The target is a pyridoxamine 5'-phosphate oxidase N-terminal domain-containing protein from the Terrabacteria group: MNESELLELLGDARVATLATIRADGRVDLVPITFAFDDRVLVTAIDHKKKSTIELKRLDNIRQFPEVTLLVDHYDDQDWKQLWWVRVRGRAKVYESGKDYERALDILSDRYSQYREIRPKGPAIVIERTEVTGWKA

The starting binder is a nanobody (VHH): QVQLQESGGGLVQAGGSLRLSCAASGYTRILFVMGWYRQAPGKEREFVAAIKVDGRTEYADSVKGRFTISRDNAKNTVYLQMNSLKPEDTAVYYCAARGFNSGEFRYWGQGTQVTVSS

A model of the two together, with the target as the first chain:
Amino acid sequence: MNESELLELLGDARVATLATIRADGRVDLVPITFAFDDRVLVTAIDHKKKSTIELKRLDNIRQFPEVTLLVDHYDDQDWKQLWWVRVRGRAKVYESGKDYERALDILSDRYSQYREIRPKGPAIVIERTEVTGWKA
Amino acid sequence: QVQLQESGGGLVQAGGSLRLSCAASGYTRILFVMGWYRQAPGKEREFVAAIKVDGRTEYADSVKGRFTISRDNAKNTVYLQMNSLKPEDTAVYYCAARGFNSGEFRYWGQGTQVTVSS
């Protein structure tokens, strides 16, 4: 599958699993809501949910910015509808500025919730370096 | 924010040709799908053609073989070459676009008039 076909599968998804690398070399996996354009994938941290898990994600990225993201689709009634897409990239954390506002614009294009209440917490911007996937 | 501006409409004799253009401005993102709809007076807006960022195309049955859609991704610009025009093609033609995360066209132009005289 070419990149455009893989991005089309991602366009229907709302939740991905984000892998970040801990200081001890272990992997953390967390679900994220996300959006993307032709160059970046973005997710935001809710400023009201500054949990230890959310702060750890930011620490992991700041320490080791290479991340991996997976979206998969399971259909119990028809296994010919199975697919997954994996995105690898380099993440940066933004809290203000031009790149921050662009990330929020990308999220607002996808989610009415963010159009109504613009996020005020950090944004994670992932510059994609690889998109791979499989479809049955 | 994203603004679509159509151009190239006008009056043409039946059997003639026109080329419509639509440029997107206001935001630097590439639009995943760009396309054209049309609306004749007293009728519902109808699909004409669409093109994805990778060049895959779709056409309404009524225009297949006569119309060709193309795009320039660097300029976020879509084109509609309309050949063998018929009076039935007379309509306001609207440029439409959507990003990667939506199944619906979110951005629309103001339209350009195409009139085909017999």

The site is largely acidic. It spans the target's N-terminal helix (S4 to D12), a strand and loop (A35 to D38), and a later helix carrying D109 and R110. Numbering is sequential along each chain, not an antibody scheme. All structures and binding effects here are predicted by computation, not measured in a laboratory. Each candidate is built from and compared with the incumbent, the best design so far, and mutations are always in the binder.

How does the starting design respond to R29->S/Y52 in place of K52, that is, R29->S/K52->Y?

Result: Predicted affinity rises, and this candidate becomes the incumbent. In CDR1, R29 lies against the target's D37; serine keeps that contact and adds hydrogen bonds to target D37 and R102. In CDR2, position 52 trades a salt bridge with target E8 for contact with target S4. The binder's F32 also gains contact with target S4 and L7. Neither mutation can take sole credit.

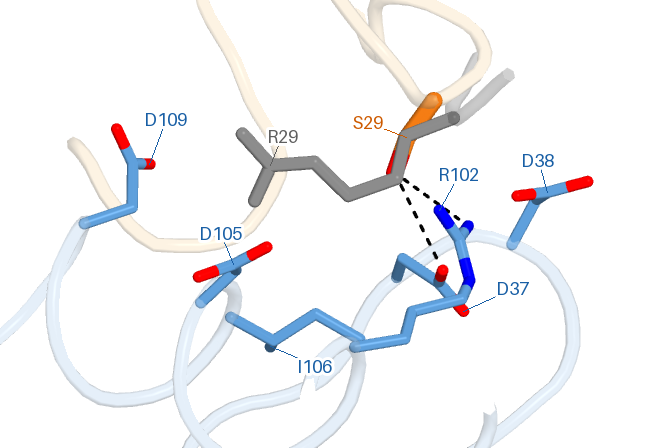
R29->S near target D37 and R102, with the old side chain gray, the new one orange and target residues blue. The close-ups each come from a single predicted structure, whose polar contacts are dashed; the discussion ignores those that don't recur across predictions.

What does Y52->T/D54->M do in CDR2?

Result: The pair ranks far lower, with no reliable binding pose. Y52 and D54 both touch the target's S4, and D54 hydrogen-bonds to it. Threonine has less reach and methionine cannot make the same bonds, but their effects cannot be separated.

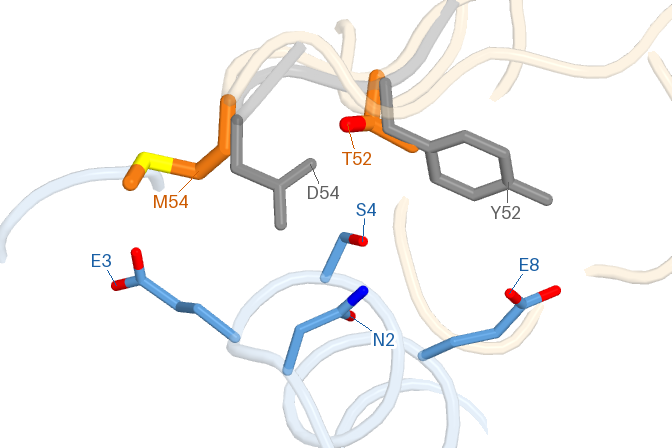
Y52->T/D54->M, overlaid on the earlier pose, near target S4 and E8.

What about T28->V/S29->R/Y52->K?

Result: The calculation strongly disfavors it and cannot place the binder with confidence. This amounts to the starting sequence plus valine at 28, where threonine only grazes the target's R102. Giving up S29's hydrogen bonds may contribute.

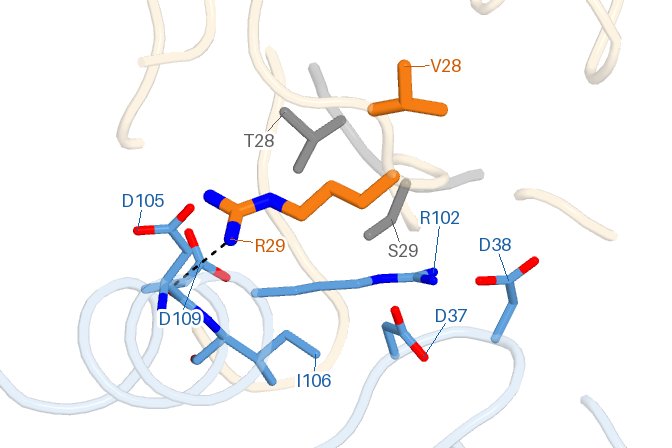
T28->V and S29->R near target D37 and R102.

How does F100->V fare in CDR3?

Result: Predicted affinity falls sharply, and the pose becomes uncertain. The F100 ring rests against the target's L7, F36, D37 and D38, linking the helix to the strand and loop. Valine is also hydrophobic but probably too small to cover that surface.

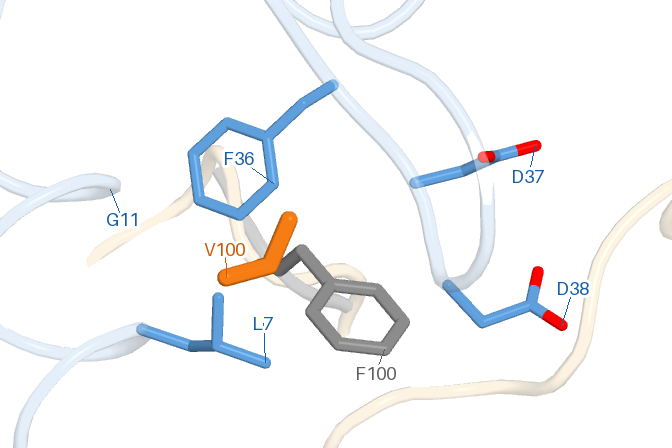
F100->V near target L7, F36, D37 and D38.

What follows from S29->A/F100->L?

Result: This is predicted to be highly deleterious, leaving no dependable pose. Alanine lacks the hydroxyl that can bond to the target's D37 and R102. Leucine is larger than valine but has no flat aromatic face. Either loss could matter.

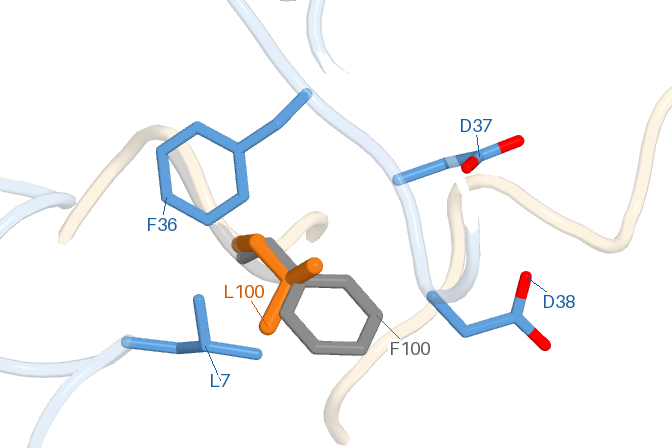
F100->L near target L7 and F36.

What is the effect of R56->F in CDR2?

Result: The candidate ranks much lower, and its placement is unresolved. R56 forms a salt bridge with the target's E8 and a hydrogen bond with its S4. Phenylalanine can supply neither, which plausibly explains the drop.

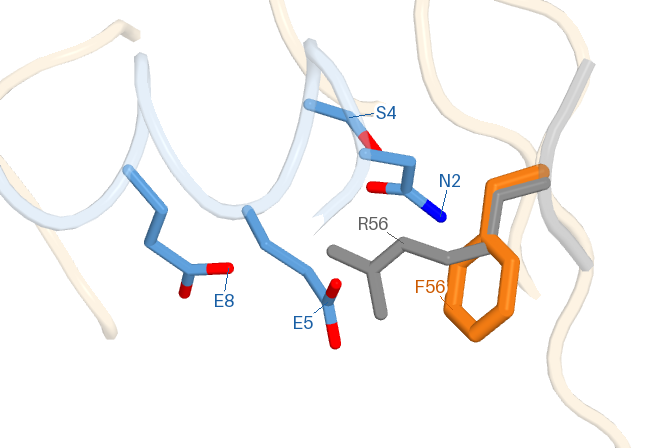
R56->F, overlaid on the earlier pose, near target S4 and E8.

How does Y52->R compare?

Result: It is heavily disfavored by the calculation, which finds no convincing pose. Y52 leans on the target's S4, and arginine might seem suited to target E8 nearby. The starting lysine does pair with E8, so positive charge alone is an unlikely culprit. The contacts do not explain this result.

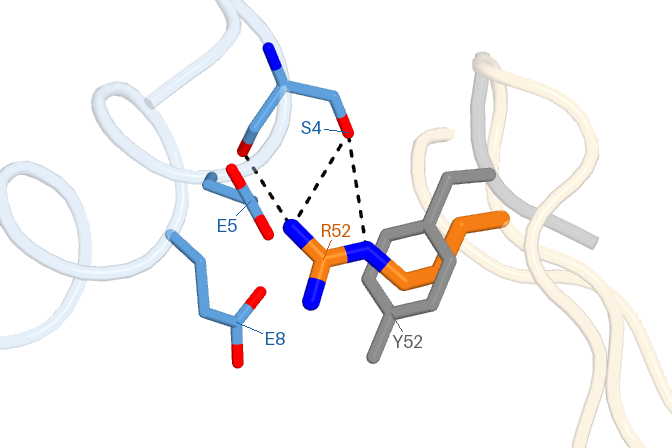
Y52->R near target S4, E5 and E8.

What happens with F32->L/F100->G/Y107->R?

Result: Predicted affinity falls steeply, with no clear binding arrangement. In CDR1, F32 covers the target's S4, L7 and E8, while Y107 in CDR3 only brushes target D109. Three aromatic rings go at once, though the valine result suggests that losing F100 could suffice.

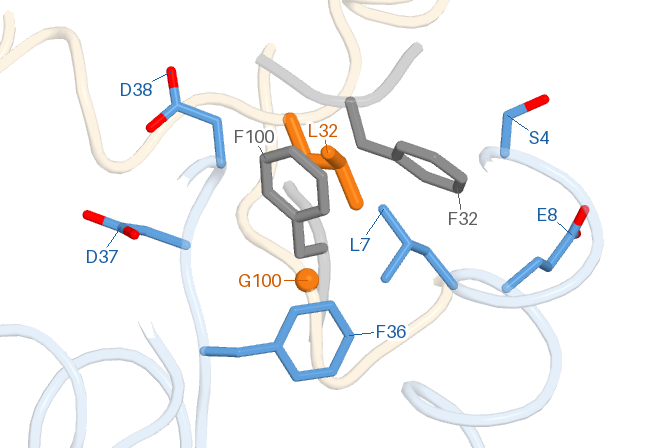
F32->L and F100->G near target L7, E8 and F36.

What does R98->L/N101->Y do in CDR3?

Result: The combination ranks far lower and yields no trustworthy pose. Leucine cannot keep R98's salt bridge to the target's E8. N101 sits between target A35 and R110 and hydrogen-bonds to the backbone of target F36, a spot that may be too tight for tyrosine. Neither change is tested alone.

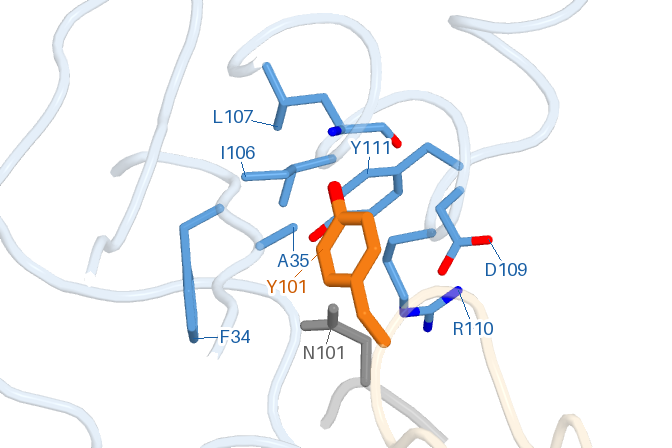
N101->Y, overlaid on the earlier pose, near target A35 and R110.

How is R56->L received?

Result: It is predicted to be strongly deleterious, and the binder is not reliably placed. Like phenylalanine, leucine cannot bond to the target's S4 or E8. Two differently shaped hydrophobic side chains give the same outcome, suggesting that arginine's charge and hydrogen bonding matter here.

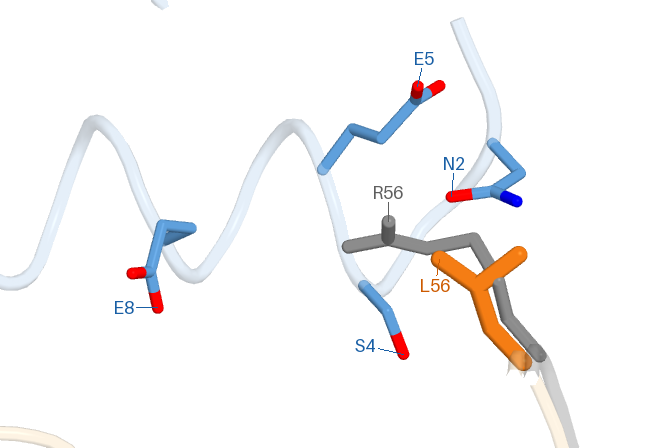
R56->L near target S4 and E8.

What comes of F32->G/Y52->F/Y107->F?

Result: The calculation disfavors the trio by a wide margin and settles on no pose. Each tyrosine loses only a hydroxyl, whereas glycine removes F32's whole side chain from the target's N-terminal helix. That is the likeliest cause, though it is not isolated.

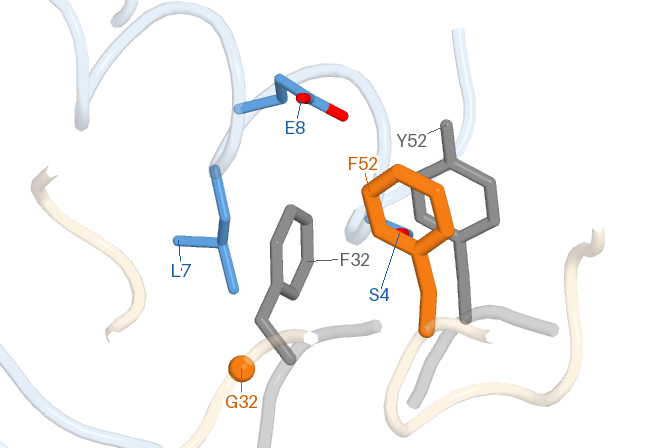
F32->G and Y52->F near target S4, L7 and E8.

How does S29->E/Y52->V/F100->P fare?

Result: Predicted affinity falls a long way, and the pose is in doubt. Glutamate brings negative charge near the target's D37, valine shortens the reach toward target S4, and proline removes the F100 ring while constraining CDR3. Any of these could contribute.

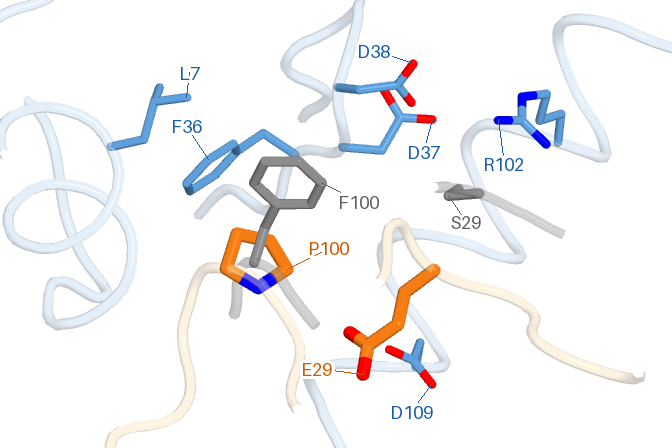
S29->E and F100->P, overlaid on the earlier pose, near target F36, D37 and D38.

What about T28->W/F32->Y/D54->S?

Result: This candidate ranks well below the incumbent, without a credible pose. Tryptophan adds bulk near the target's R102, tyrosine adds a hydroxyl to the ring beside target L7, and serine shortens the side chain that bonds to target S4. The contacts do not single out a cause.

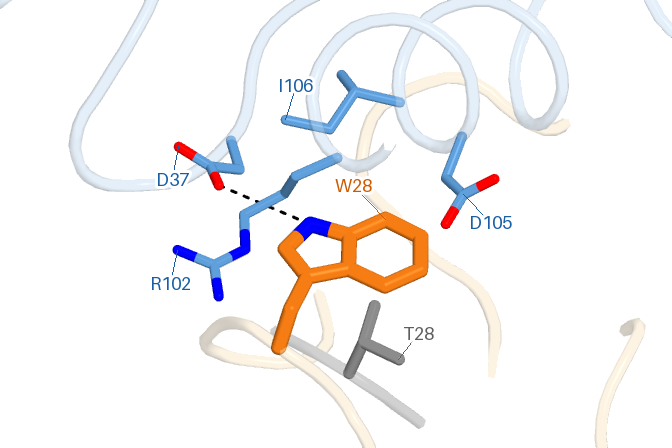
T28->W near target D37, R102 and I106.

What is the effect of S29->T/F100->N?

Result: The pair is predicted to be very deleterious, with no well-defined complex. Threonine keeps a hydroxyl at 29, so suspicion falls mainly on asparagine, a small polar substitute for the ring against the target's L7 and F36.

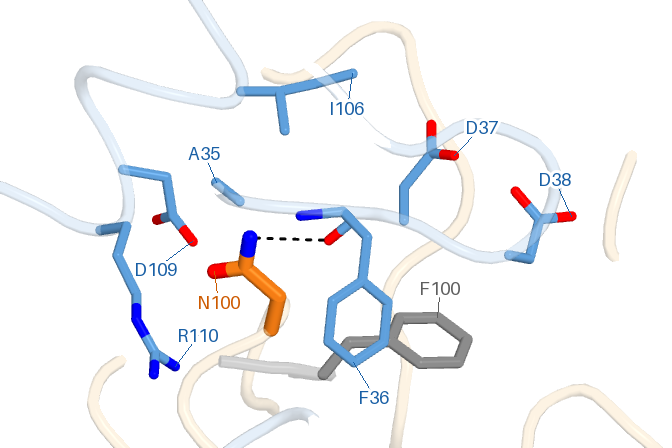
F100->N near target F36, D37 and D38.

What does D54->G do?

Result: Predicted affinity rises, and the candidate becomes the incumbent. The aspartate's hydrogen bonds to the target's S4 disappear, the glycine backbone bonds to target E8, and the pose shifts. The binder's F32 gains contact with target G11, and its Y52 with target E8. Binder S29 moves toward target D38 and loses its bond to target R102.

Methionine and serine also remove the negative charge at 54, though only in multiple mutants that rank far lower. Glycine's small size and flexibility may be what lets the backbone approach E8.

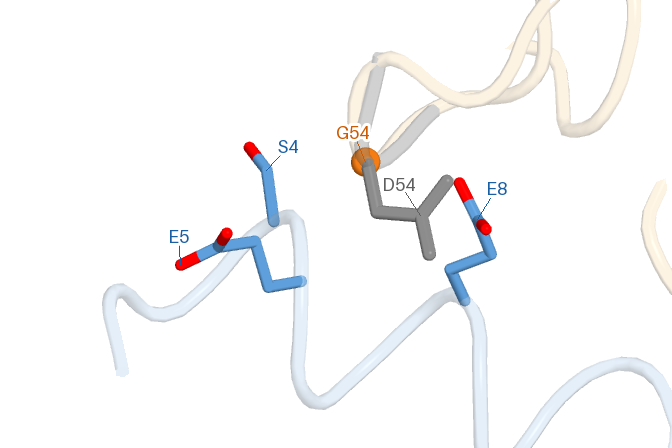
D54->G near target S4, E5 and E8, with the old binder overlaid on the new pose.

How does this incumbent respond to S29->R/I30->S/V53->L?

Result: The candidate is sharply disfavored by the calculation, and its pose is unreliable. S29 touches the target's D38, I30 only skims it, and V53 rests on target L7 and E8. Leucine changes the branching of that helix contact, but the CDR1 mutations could equally be responsible.

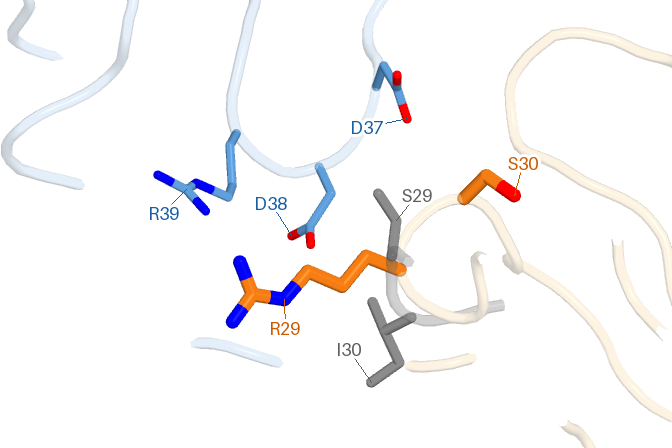
S29->R and I30->S, overlaid on the earlier pose, near target D37 and D38.

What follows from I30->L/Y52->K/V53->I?

Result: The set is predicted to be beneficial and becomes the incumbent. K52 retains contact with the target's E8 and adds a salt bridge to target D12, a different partner from the one it has in the starting pose. I53 keeps valine's branching and its contacts with target L7 and E8, while L30 stays peripheral. The backbone of binder R56 also gains a bond to target E8. The new salt bridge is a plausible contributor, but no mutation is isolated.

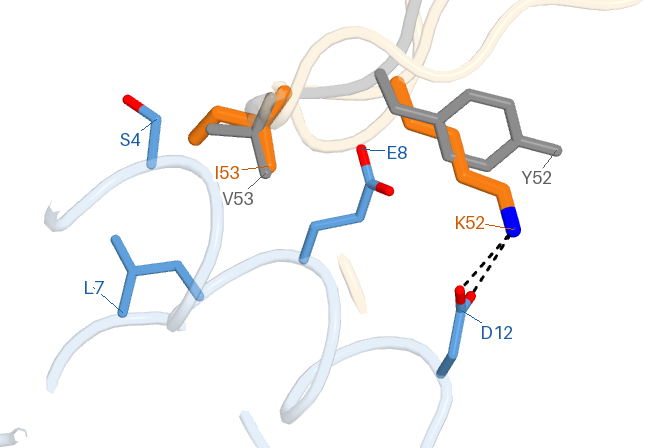
Y52->K and V53->I near target L7, E8 and D12.

What happens with I53->N/G54->A/F100->L?

Result: Predicted affinity falls drastically, and no pose is supported. Asparagine puts a polar group beside the target's L7, and alanine may crowd the backbone approach to target E8. Leucine replaces a ring that now covers target G11 and F36 to D38. Their shares are unknown.

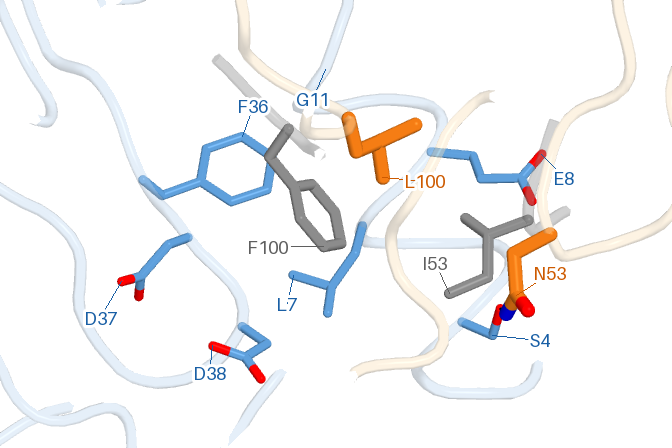
I53->N and F100->L near target L7, E8 and F36.

The best design overall differs from the start by R29->S/I30->L/V53->I/D54->G, with lysine restored at 52. It ranks far higher than the start, and its predicted interface is moderately confident.

Its sequence is: QVQLQESGGGLVQAGGSLRLSCAASGYTSLLFVMGWYRQAPGKEREFVAAIKIGGRTEYADSVKGRFTISRDNAKNTVYLQMNSLKPEDTAVYYCAARGFNSGEFRYWGQGTQVTVSS

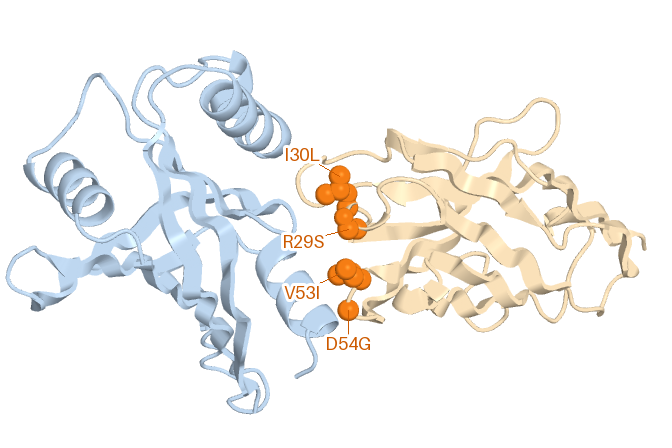
The final complex, with the target pale blue, the binder pale orange and side chains that differ from the start as orange spheres.

The predictions favor a binder that surrounds the target's E8. In CDR2, that means glycine at 54, backbone hydrogen bonds from positions 54 to 56, and arginine at 56 for a salt bridge. Beside these, a branched hydrophobic residue at 53 covers target L7, and lysine at 52 reaches target D12 in the shifted pose. Framework N73 adds a hydrogen bond to target S4.

The calculations also favor keeping phenylalanine at 100, over target G11 and F36 to D38, and, on weaker evidence, at 32 against the helix. Binder N101 bonds to the backbone of target F36 and binder R106 pairs with target D109, though neither is tested alone.

The clearest things to avoid, by these predictions, are shrinking F100 and making position 56 hydrophobic. Positive charge is not enough by itself on this acidic surface: arginine at 52 is disfavored in the earlier pose, and the favored basic residues each reach a specific partner.